# Reshaping a minibinder against a PEP-CTERM protein

The starting design is a 66-residue minibinder that lays the edge of its first strand against a PEP-CTERM sorting domain-containing protein from Verrucomicrobiaceae. Nothing here is measured; every structure and every outcome is a prediction.

Target sequence: MKNPSQKRLLTLSHKGLILAPLVLAWTTSTAHSALHLAFGVDTDSGSTNFDRIMVRDLHGDHYHTFSQNNGDPGSHIPAPFTLVPGGSTATFNLAAMDISPFSQSRYTTALSPAGDFHLELTALLGPGSENLTVLFWHGDHTHTMAVGGSAEHLELDEILDIELRLPAEAELGSYTAEFRIVDESGNYTDSPTFSINANAIPEPSSLLLTLLGATALLRRKR

Starting binder: MEFDITVDEAIARIRERFGPDTEVIAQWPAKRARQERKVLLFYAQDGDDYFFVEVDEEGNAEIFPQ

Modelled complex:
Amino acid sequence: MKNPSQKRLLTLSHKGLILAPLVLAWTTSTAHSALHLAFGVDTDSGSTNFDRIMVRDLHGDHYHTFSQNNGDPGSHIPAPFTLVPGGSTATFNLAAMDISPFSQSRYTTALSPAGDFHLELTALLGPGSENLTVLFWHGDHTHTMAVGGSAEHLELDEILDIELRLPAEAELGSYTAEFRIVDESGNYTDSPTFSINANAIPEPSSLLLTLLGATALLRRKR
Amino acid sequence: MEFDITVDEAIARIRERFGPDTEVIAQWPAKRARQERKVLLFYAQDGDDYFFVEVDEEGNAEIFPQ
Repeated sequence: MKNPSQKRLLTLSHKGLILAPLVLAWTTSTAHSALHLAFGVDTDSGSTNFDRIMVRDLHGDHYHTFSQNNGDPGSHIPAPFTLVPGGSTATFNLAAMDISPFSQSRYTTALSPAGDFHLELTALLGPGSENLTVLFWHGDHTHTMAVGGSAEHLELDEILDIELRLPAEAELGSYTAEFRIVDESGNYTDSPTFSINANAIPEPSSLLLTLLGATALLRRKR
Repeated sequence: MEFDITVDEAIARIRERFGPDTEVIAQWPAKRARQERKVLLFYAQDGDDYFFVEVDEEGNAEIFPQ
């Protein structure tokens, strides 16, 4: 018995199976919701980074240099944030941290008041004419950071939020904001540059409508 | 920085929430600049898990950031 209905059902089942993995992949690929950056000064007189500002994250019983510098052994490149143009945003935070008591630490604190630490935006990279908006939070309001603009002062006793947004007209694809920390007092060497990456994806309802449209198109071929 | 609970009280709240064997490795007084809220920030260990915890002036301990 050759049943055309059976063949059509199998085709619909395959499309349903494709939808299920796409939905699962979408829900499991949520933006990196917590990126915690620590900055401090390397005070190890034997280090090639002695008296330099370092930006790091903590991972397990040690930490990695958070850097996009090629050839930096042990550097960690965190997963990109996921952004929706005109929609969801991402936030990371930055704080001065004294991690010298942590037995795996490779630097001591920059909590000394001798530094005057500022965050600079050094580059914005993206596929089109629209790019990331980088918002530095000052209490209940923001300053938009600009490449080559004024550096944002970092209070040593504050946890500071930096928010990344894309305008609705931004192209989908990969975006990068590049930063460094400088000491305007002149006591410490500038940090290496470090990058925060983001991927622009379609709004979830657009993905659902596209999938529904594809399913409807398949029905029309019957 | 003036803070309504002690460090020892904050550590007790961390252990209450995350387990009695939770170790505090490091601690800092801090202010959430965006929310203008004072917290105590801790780096903690529970077995092989390392995490940041903030404790507010009401003694609420949360995985950082919340």

Binder K31 and A33 make backbone hydrogen bonds with target D157, I159 and G139. Nearby, binder R34 rests on target W137 and forms salt bridges with its D161 and E163. The binder's aromatic W28, Y43, F52 and F64 cover a broad patch that includes target H36, L58, M97 and F102. Each variant is built from the best design so far and compared with it.

1. I25W, A33K and Y50V change residues that contact target F102, G139/E158/I159 and G60/D61, respectively. The sequence containing them is predicted to bind more tightly, and all three are kept. The binder shifts: W25 reaches target P101 as well as F102, V50 meets F102, and K33 adds a salt bridge to target E158. Broader packing and complementary charge may both contribute.

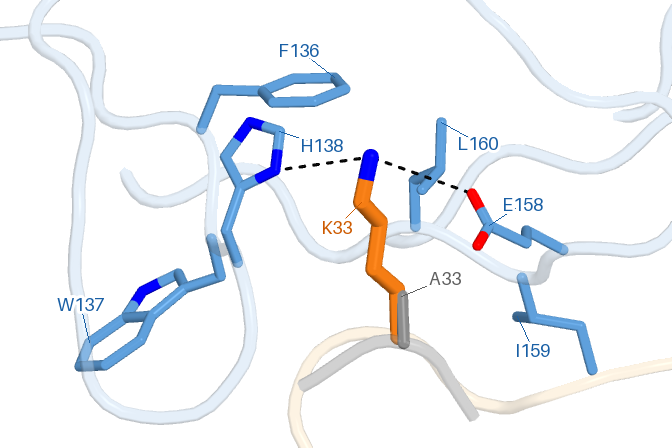
A33K near target H138, E158 and L160, with the old side chain gray, the new one orange and target residues blue. The close-ups each come from a single predicted structure, whose polar contacts are dashed; some don't hold up in repeat predictions, and the text doesn't count them.

2. K31D reverses the charge of a residue whose backbone bonds to target D157 and I159. Q35Y and L41I alter residues that graze target D161 and M97/I159. Evaluated together, they hurt predicted binding badly and are dropped. No reliable pose emerges, perhaps because aspartate is repelled by the target's acidic D157 and E158.

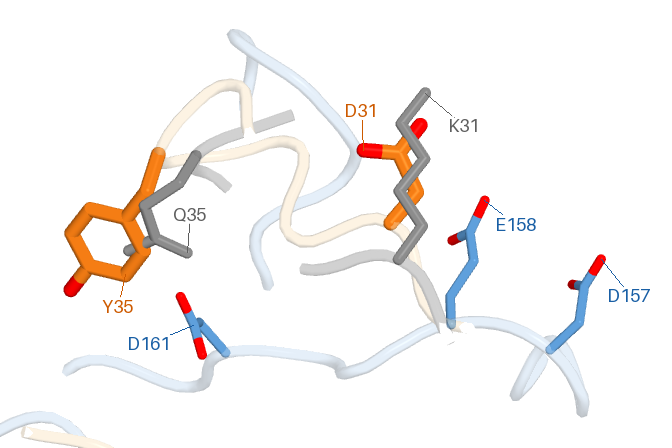
K31D and Q35Y beside target D157, E158 and D161.

3. W25F shrinks the ring on target P101 and F102, while R34Y replaces the arginine on target W137 and D161. Predicted binding is far worse than that of the best design so far, which stays. The binder cannot be placed with confidence. Tyrosine cannot form the salt bridge to target D161, though either mutation could be responsible.

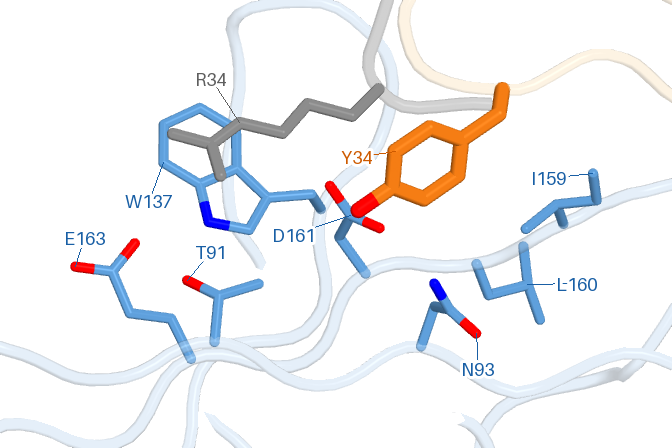
R34Y overlaid on the earlier pose, near target W137, D161 and E163.

4. A26Y enlarges a residue brushing target P101, and R32M and R34L remove arginines lying on target I159 and W137/D161. The set sharply weakens predicted affinity and is discarded. There is no dependable pose to inspect, but losing positive charge plausibly suits this acidic edge poorly.

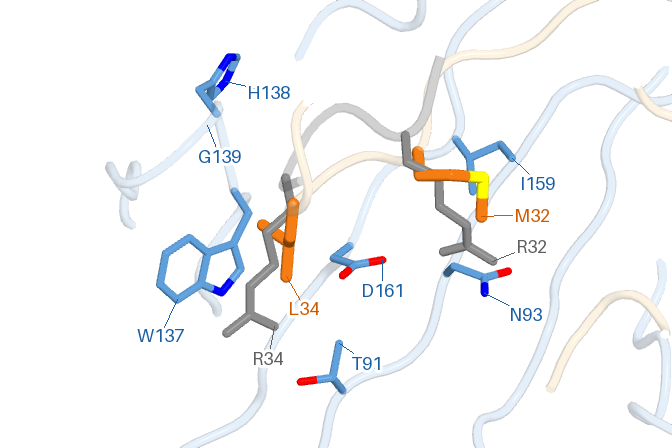
R34L and R32M overlaid on the earlier pose, near target W137, I159 and D161.

5. K33S replaces the lysine paired with target E158, Y43R the tyrosine bonded to the backbone of target D98 and I99, and V50Y the valine on target F102. With these, the binder is expected to bind about as tightly, so they are not adopted. S33 hydrogen-bonds to target E158, while R43 and Y50 touch target F102. New salt bridges from binder K31 and R34 may offset the lost contacts.

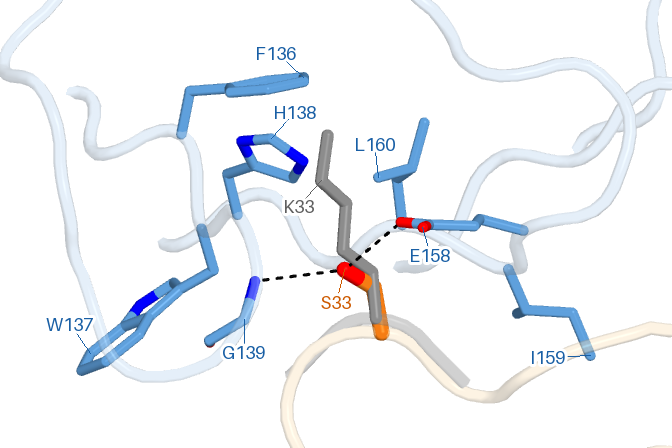
K33S beside target G139, E158 and L160.

6. K31T alters a residue backbone-bonded to target D157 and I159, K33S again replaces the partner of target E158, and Y43L takes the tyrosine off the target's D98–F102 loop. This variant is predicted to bind less strongly and is set aside. T31 keeps the backbone bonds, S33 bonds to target E158, and L43 touches only target F102. Since K33S also appears in variant 5, the difference likely lies at binder position 31, 43 or 50.

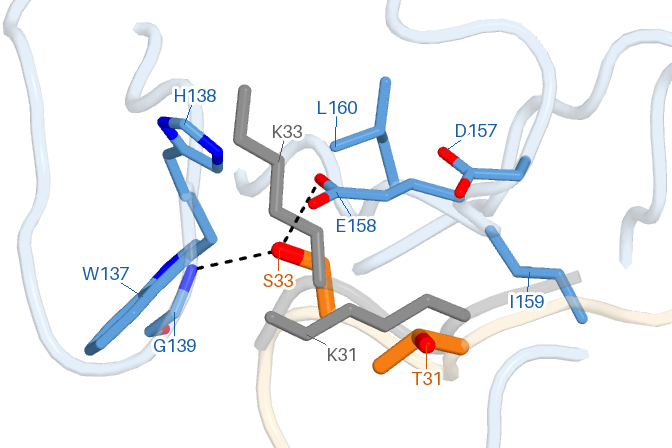
K33S and K31T along target G139, D157, E158 and I159.

7. W25F, R34Q and F51W change residues that lie on target P101/F102, lie on target W137/D161 and skim target Y63, respectively. The sequence containing them is predicted to bind far more loosely and is dropped. No convincing pose is found. Glutamine is polar but shorter than arginine and uncharged, so polarity alone may not be enough at position 34.

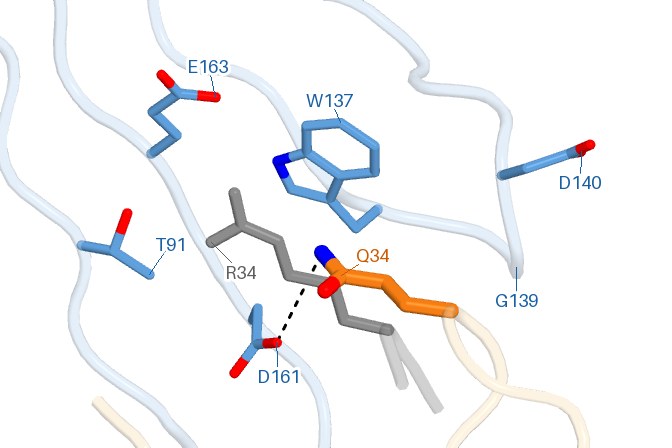
R34Q near target W137, D161 and E163.

8. A30F enlarges a small residue on target I159, K31I changes the side chain at the backbone link to target D157 and I159, and V50Y replaces the valine on target F102. Evaluated together, they help predicted binding greatly and are carried forward. In a shifted pose, F30 spreads across target A95, D157, E158 and I159. I31 retains the backbone bonds, and Y50 has no stable contact. The ring likely fills space that alanine left empty, and isoleucine may steady the strand, but neither is tested alone.

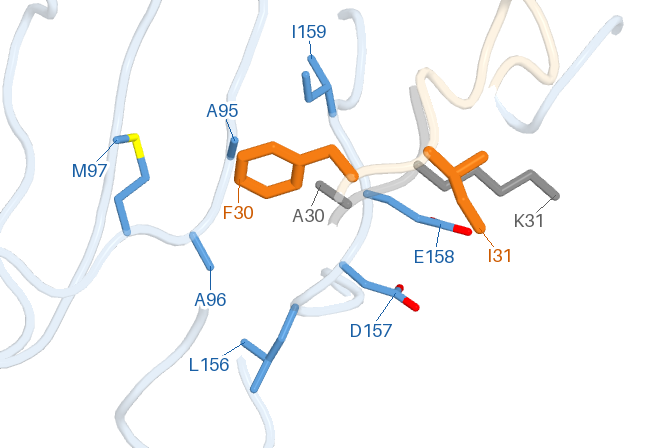
A30F and K31I among target A95, M97, D157 and I159.

9. M1L changes a residue touching target D157, while Y43N and F51Y change residues with no lasting target contact in the current pose. Predicted binding is far worse than that of the best design so far, which is retained. The binder shifts, none of the new residues holds a contact, and binder W28 leaves target M97. The cause may be indirect, such as altered packing within the binder's sheet.

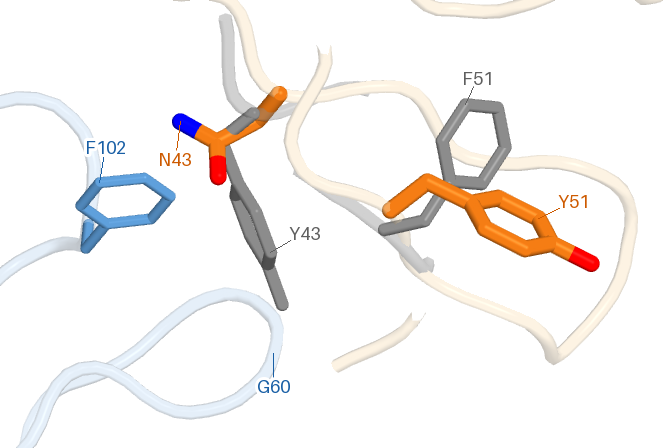
Y43N and F51Y near target G60 and F102, with the old binder overlaid on the new pose.

10. E23W alters a residue with no regular target partner, Q27S one that grazes target T109, and I31Q the one backbone-bonded to target D157 and I159. The set greatly weakens predicted affinity and is discarded. Without a trustworthy pose, contacts offer no explanation, though glutamine favors strands less than isoleucine does.

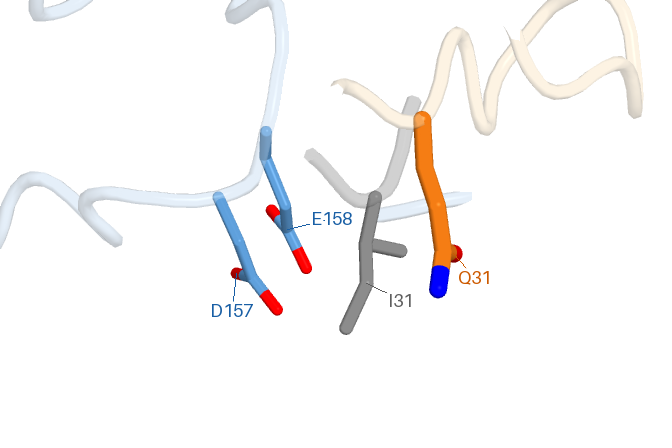
I31Q beside target D157 and E158.

11. W25F trims a ring now resting on target R106, and K33A removes the lysine touching target E158 and L160. With both, the binder is expected to bind more tightly, and they are kept. F25 makes no stable contact. A33 gives up the salt bridge but regains a backbone bond to target G139, and binder F64 meets target I159. Backbone fit may matter more than charge in this loop.

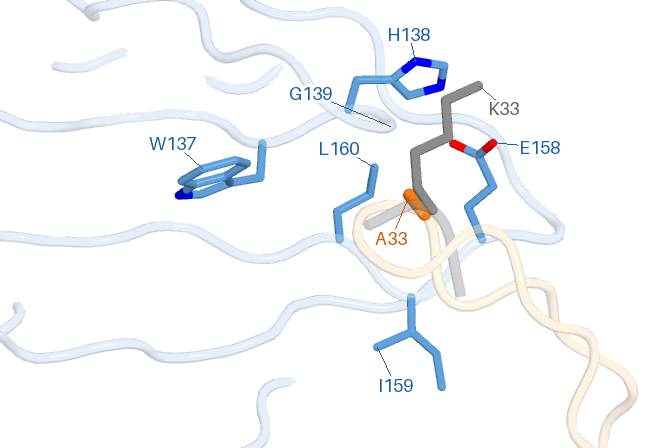
K33A beside target G139, E158 and I159.

12. P29F replaces a proline brushing target D157, A33Q the alanine bonded to target G139 and I159, and Y50R a tyrosine now on target D61. This variant is predicted to bind much less strongly and is dropped. Its pose is uncertain. Position 33 has already accommodated lysine, so size alone is an unlikely explanation; losing the proline might reshape the binding strand.

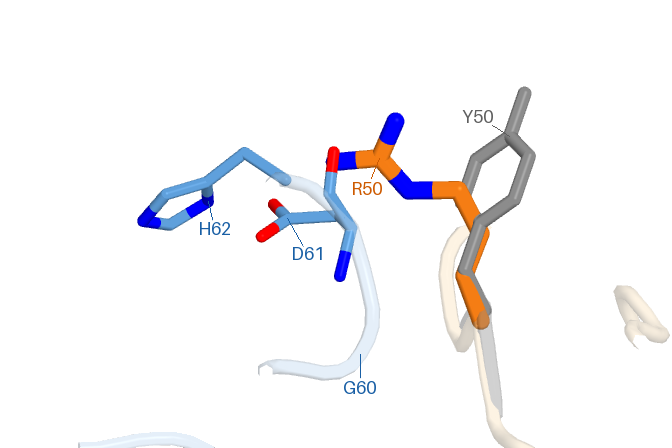
Y50R overlaid on the earlier pose, near target G60, D61 and H62.

13. R17E, in the binder's helix, and V53A, in its third strand, change residues with no sustained target contact. The sequence containing them is predicted to bind more tightly and becomes the best design so far. Neither new residue engages the target, but the pose shifts. Binder F30 gains target A96, binder L41 gains target H36, and binder R32 takes over from R34 in the salt bridge to target D161. The benefit appears to be indirect.

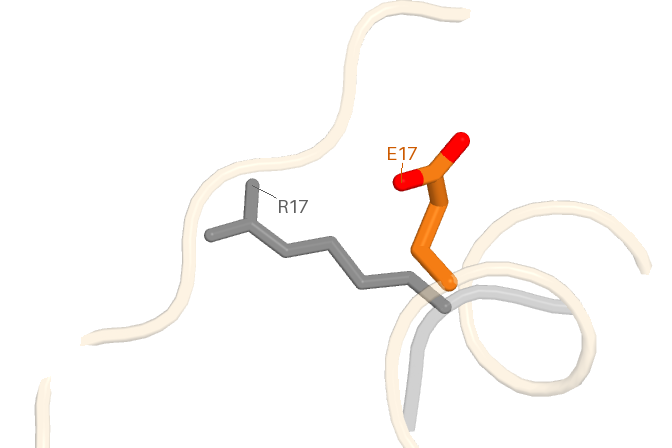
R17E with the old binder overlaid on the new pose and no target residue close enough to draw.

14. F30W enlarges the ring nestled between target A95–M97 and D157–I159, while E54V replaces a glutamate hydrogen-bonded to target H36. Evaluated together, they hurt predicted binding severely and are rejected. No reliable pose remains. Tryptophan may be too big for the space, and valine's side chain cannot make the hydrogen bond.

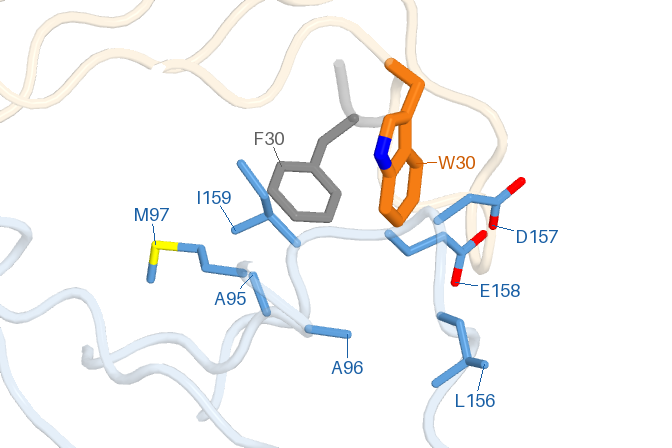
F30W overlaid on the earlier pose, among target A95, M97, D157 and I159.

15. R34L replaces the arginine still lying on target W137 and D161, and Y50H the tyrosine now on target G60. Predicted binding is far worse than that of the best design so far, so neither is kept. The binder finds no clear placement. R34 has no salt bridge to lose at this stage, which suggests that its reach or overall charge may matter too.

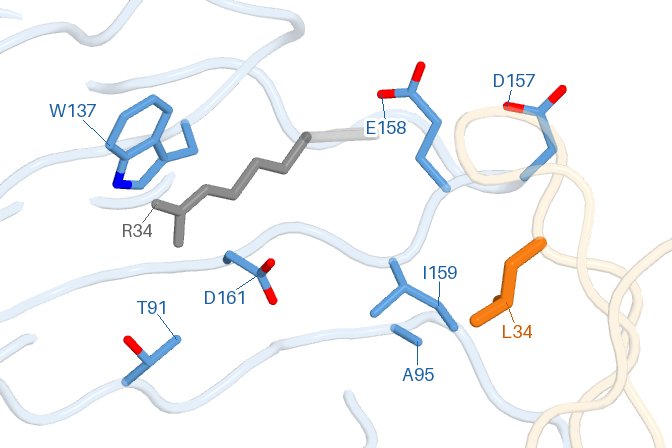
R34L overlaid on the earlier pose, near target W137, I159 and D161.

16. F64N removes a ring from target A34 and H36, and Q66S shortens a residue skimming target L58. The pair markedly weakens predicted affinity and is discarded. N64 only brushes target H36, as does S66, and binder L41 and E54 lose their contacts with that histidine. The phenylalanine likely helps seat this side of the sheet.

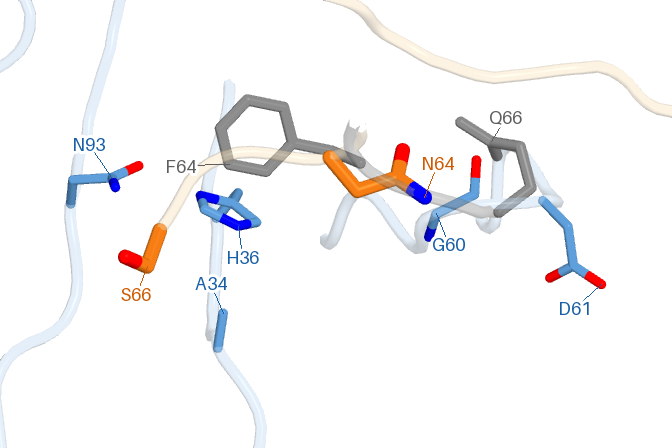
F64N and Q66S near target A34, H36 and N93, with the old binder overlaid on the new pose.

17. A33V changes the alanine bonded to target G139 and I159, Q35Y a residue grazing target D161, and F52D the ring on target H36, L58 and M97. With these, the binder is expected to bind far less tightly, and none is adopted. No credible pose emerges. Burying a charge against leucine and methionine is a plausible cause, though the loop mutations may contribute.

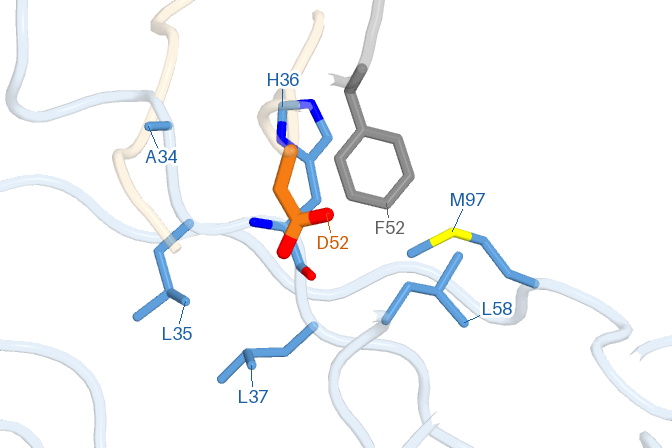
F52D overlaid on the earlier pose, near target H36, L58 and M97.

The best design overall is variant 13, predicted to bind far better than the start and modelled with a confident interface. It carries R17E, I25F, A30F, K31I and V53A; positions 33 and 50 have returned to their original residues.

Final binder: MEFDITVDEAIARIREEFGPDTEVFAQWPFIRARQERKVLLFYAQDGDDYFFAEVDEEGNAEIFPQ

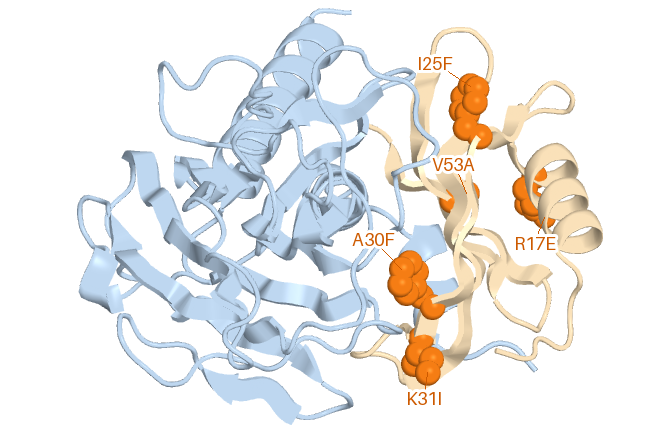
The final complex, with the target pale blue, the binder pale orange and side chains that differ from the start as orange spheres.

The predictions favor a binder whose backbone at positions 31 and 33 pairs with target D157, I159 and G139. Strand-forming isoleucine at 31 and alanine at 33 suit this arrangement, although 33 tolerates other residues. Beside them, phenylalanine at 30 fills the space between target A95–M97 and D157–I159. Arginines at binder 32 and 34 complement the target surface around W137 and D161. Every variant lacking R34 is predicted to bind far worse, though each carries other mutations too.

Across the binder's sheet, the predictions favor aromatic W28, F52 and F64 over target M97, L58 and H36, supported by the binder's hydrophobic L41 and hydrogen-bonding E54, with its Y43 covering target L58 and F102. They disfavor combinations that put aspartate or glutamine at 31, tryptophan at 30, or small polar or acidic residues at 52 and 64. Positions away from the interface also deserve attention, since they can change how the modelled binder sits.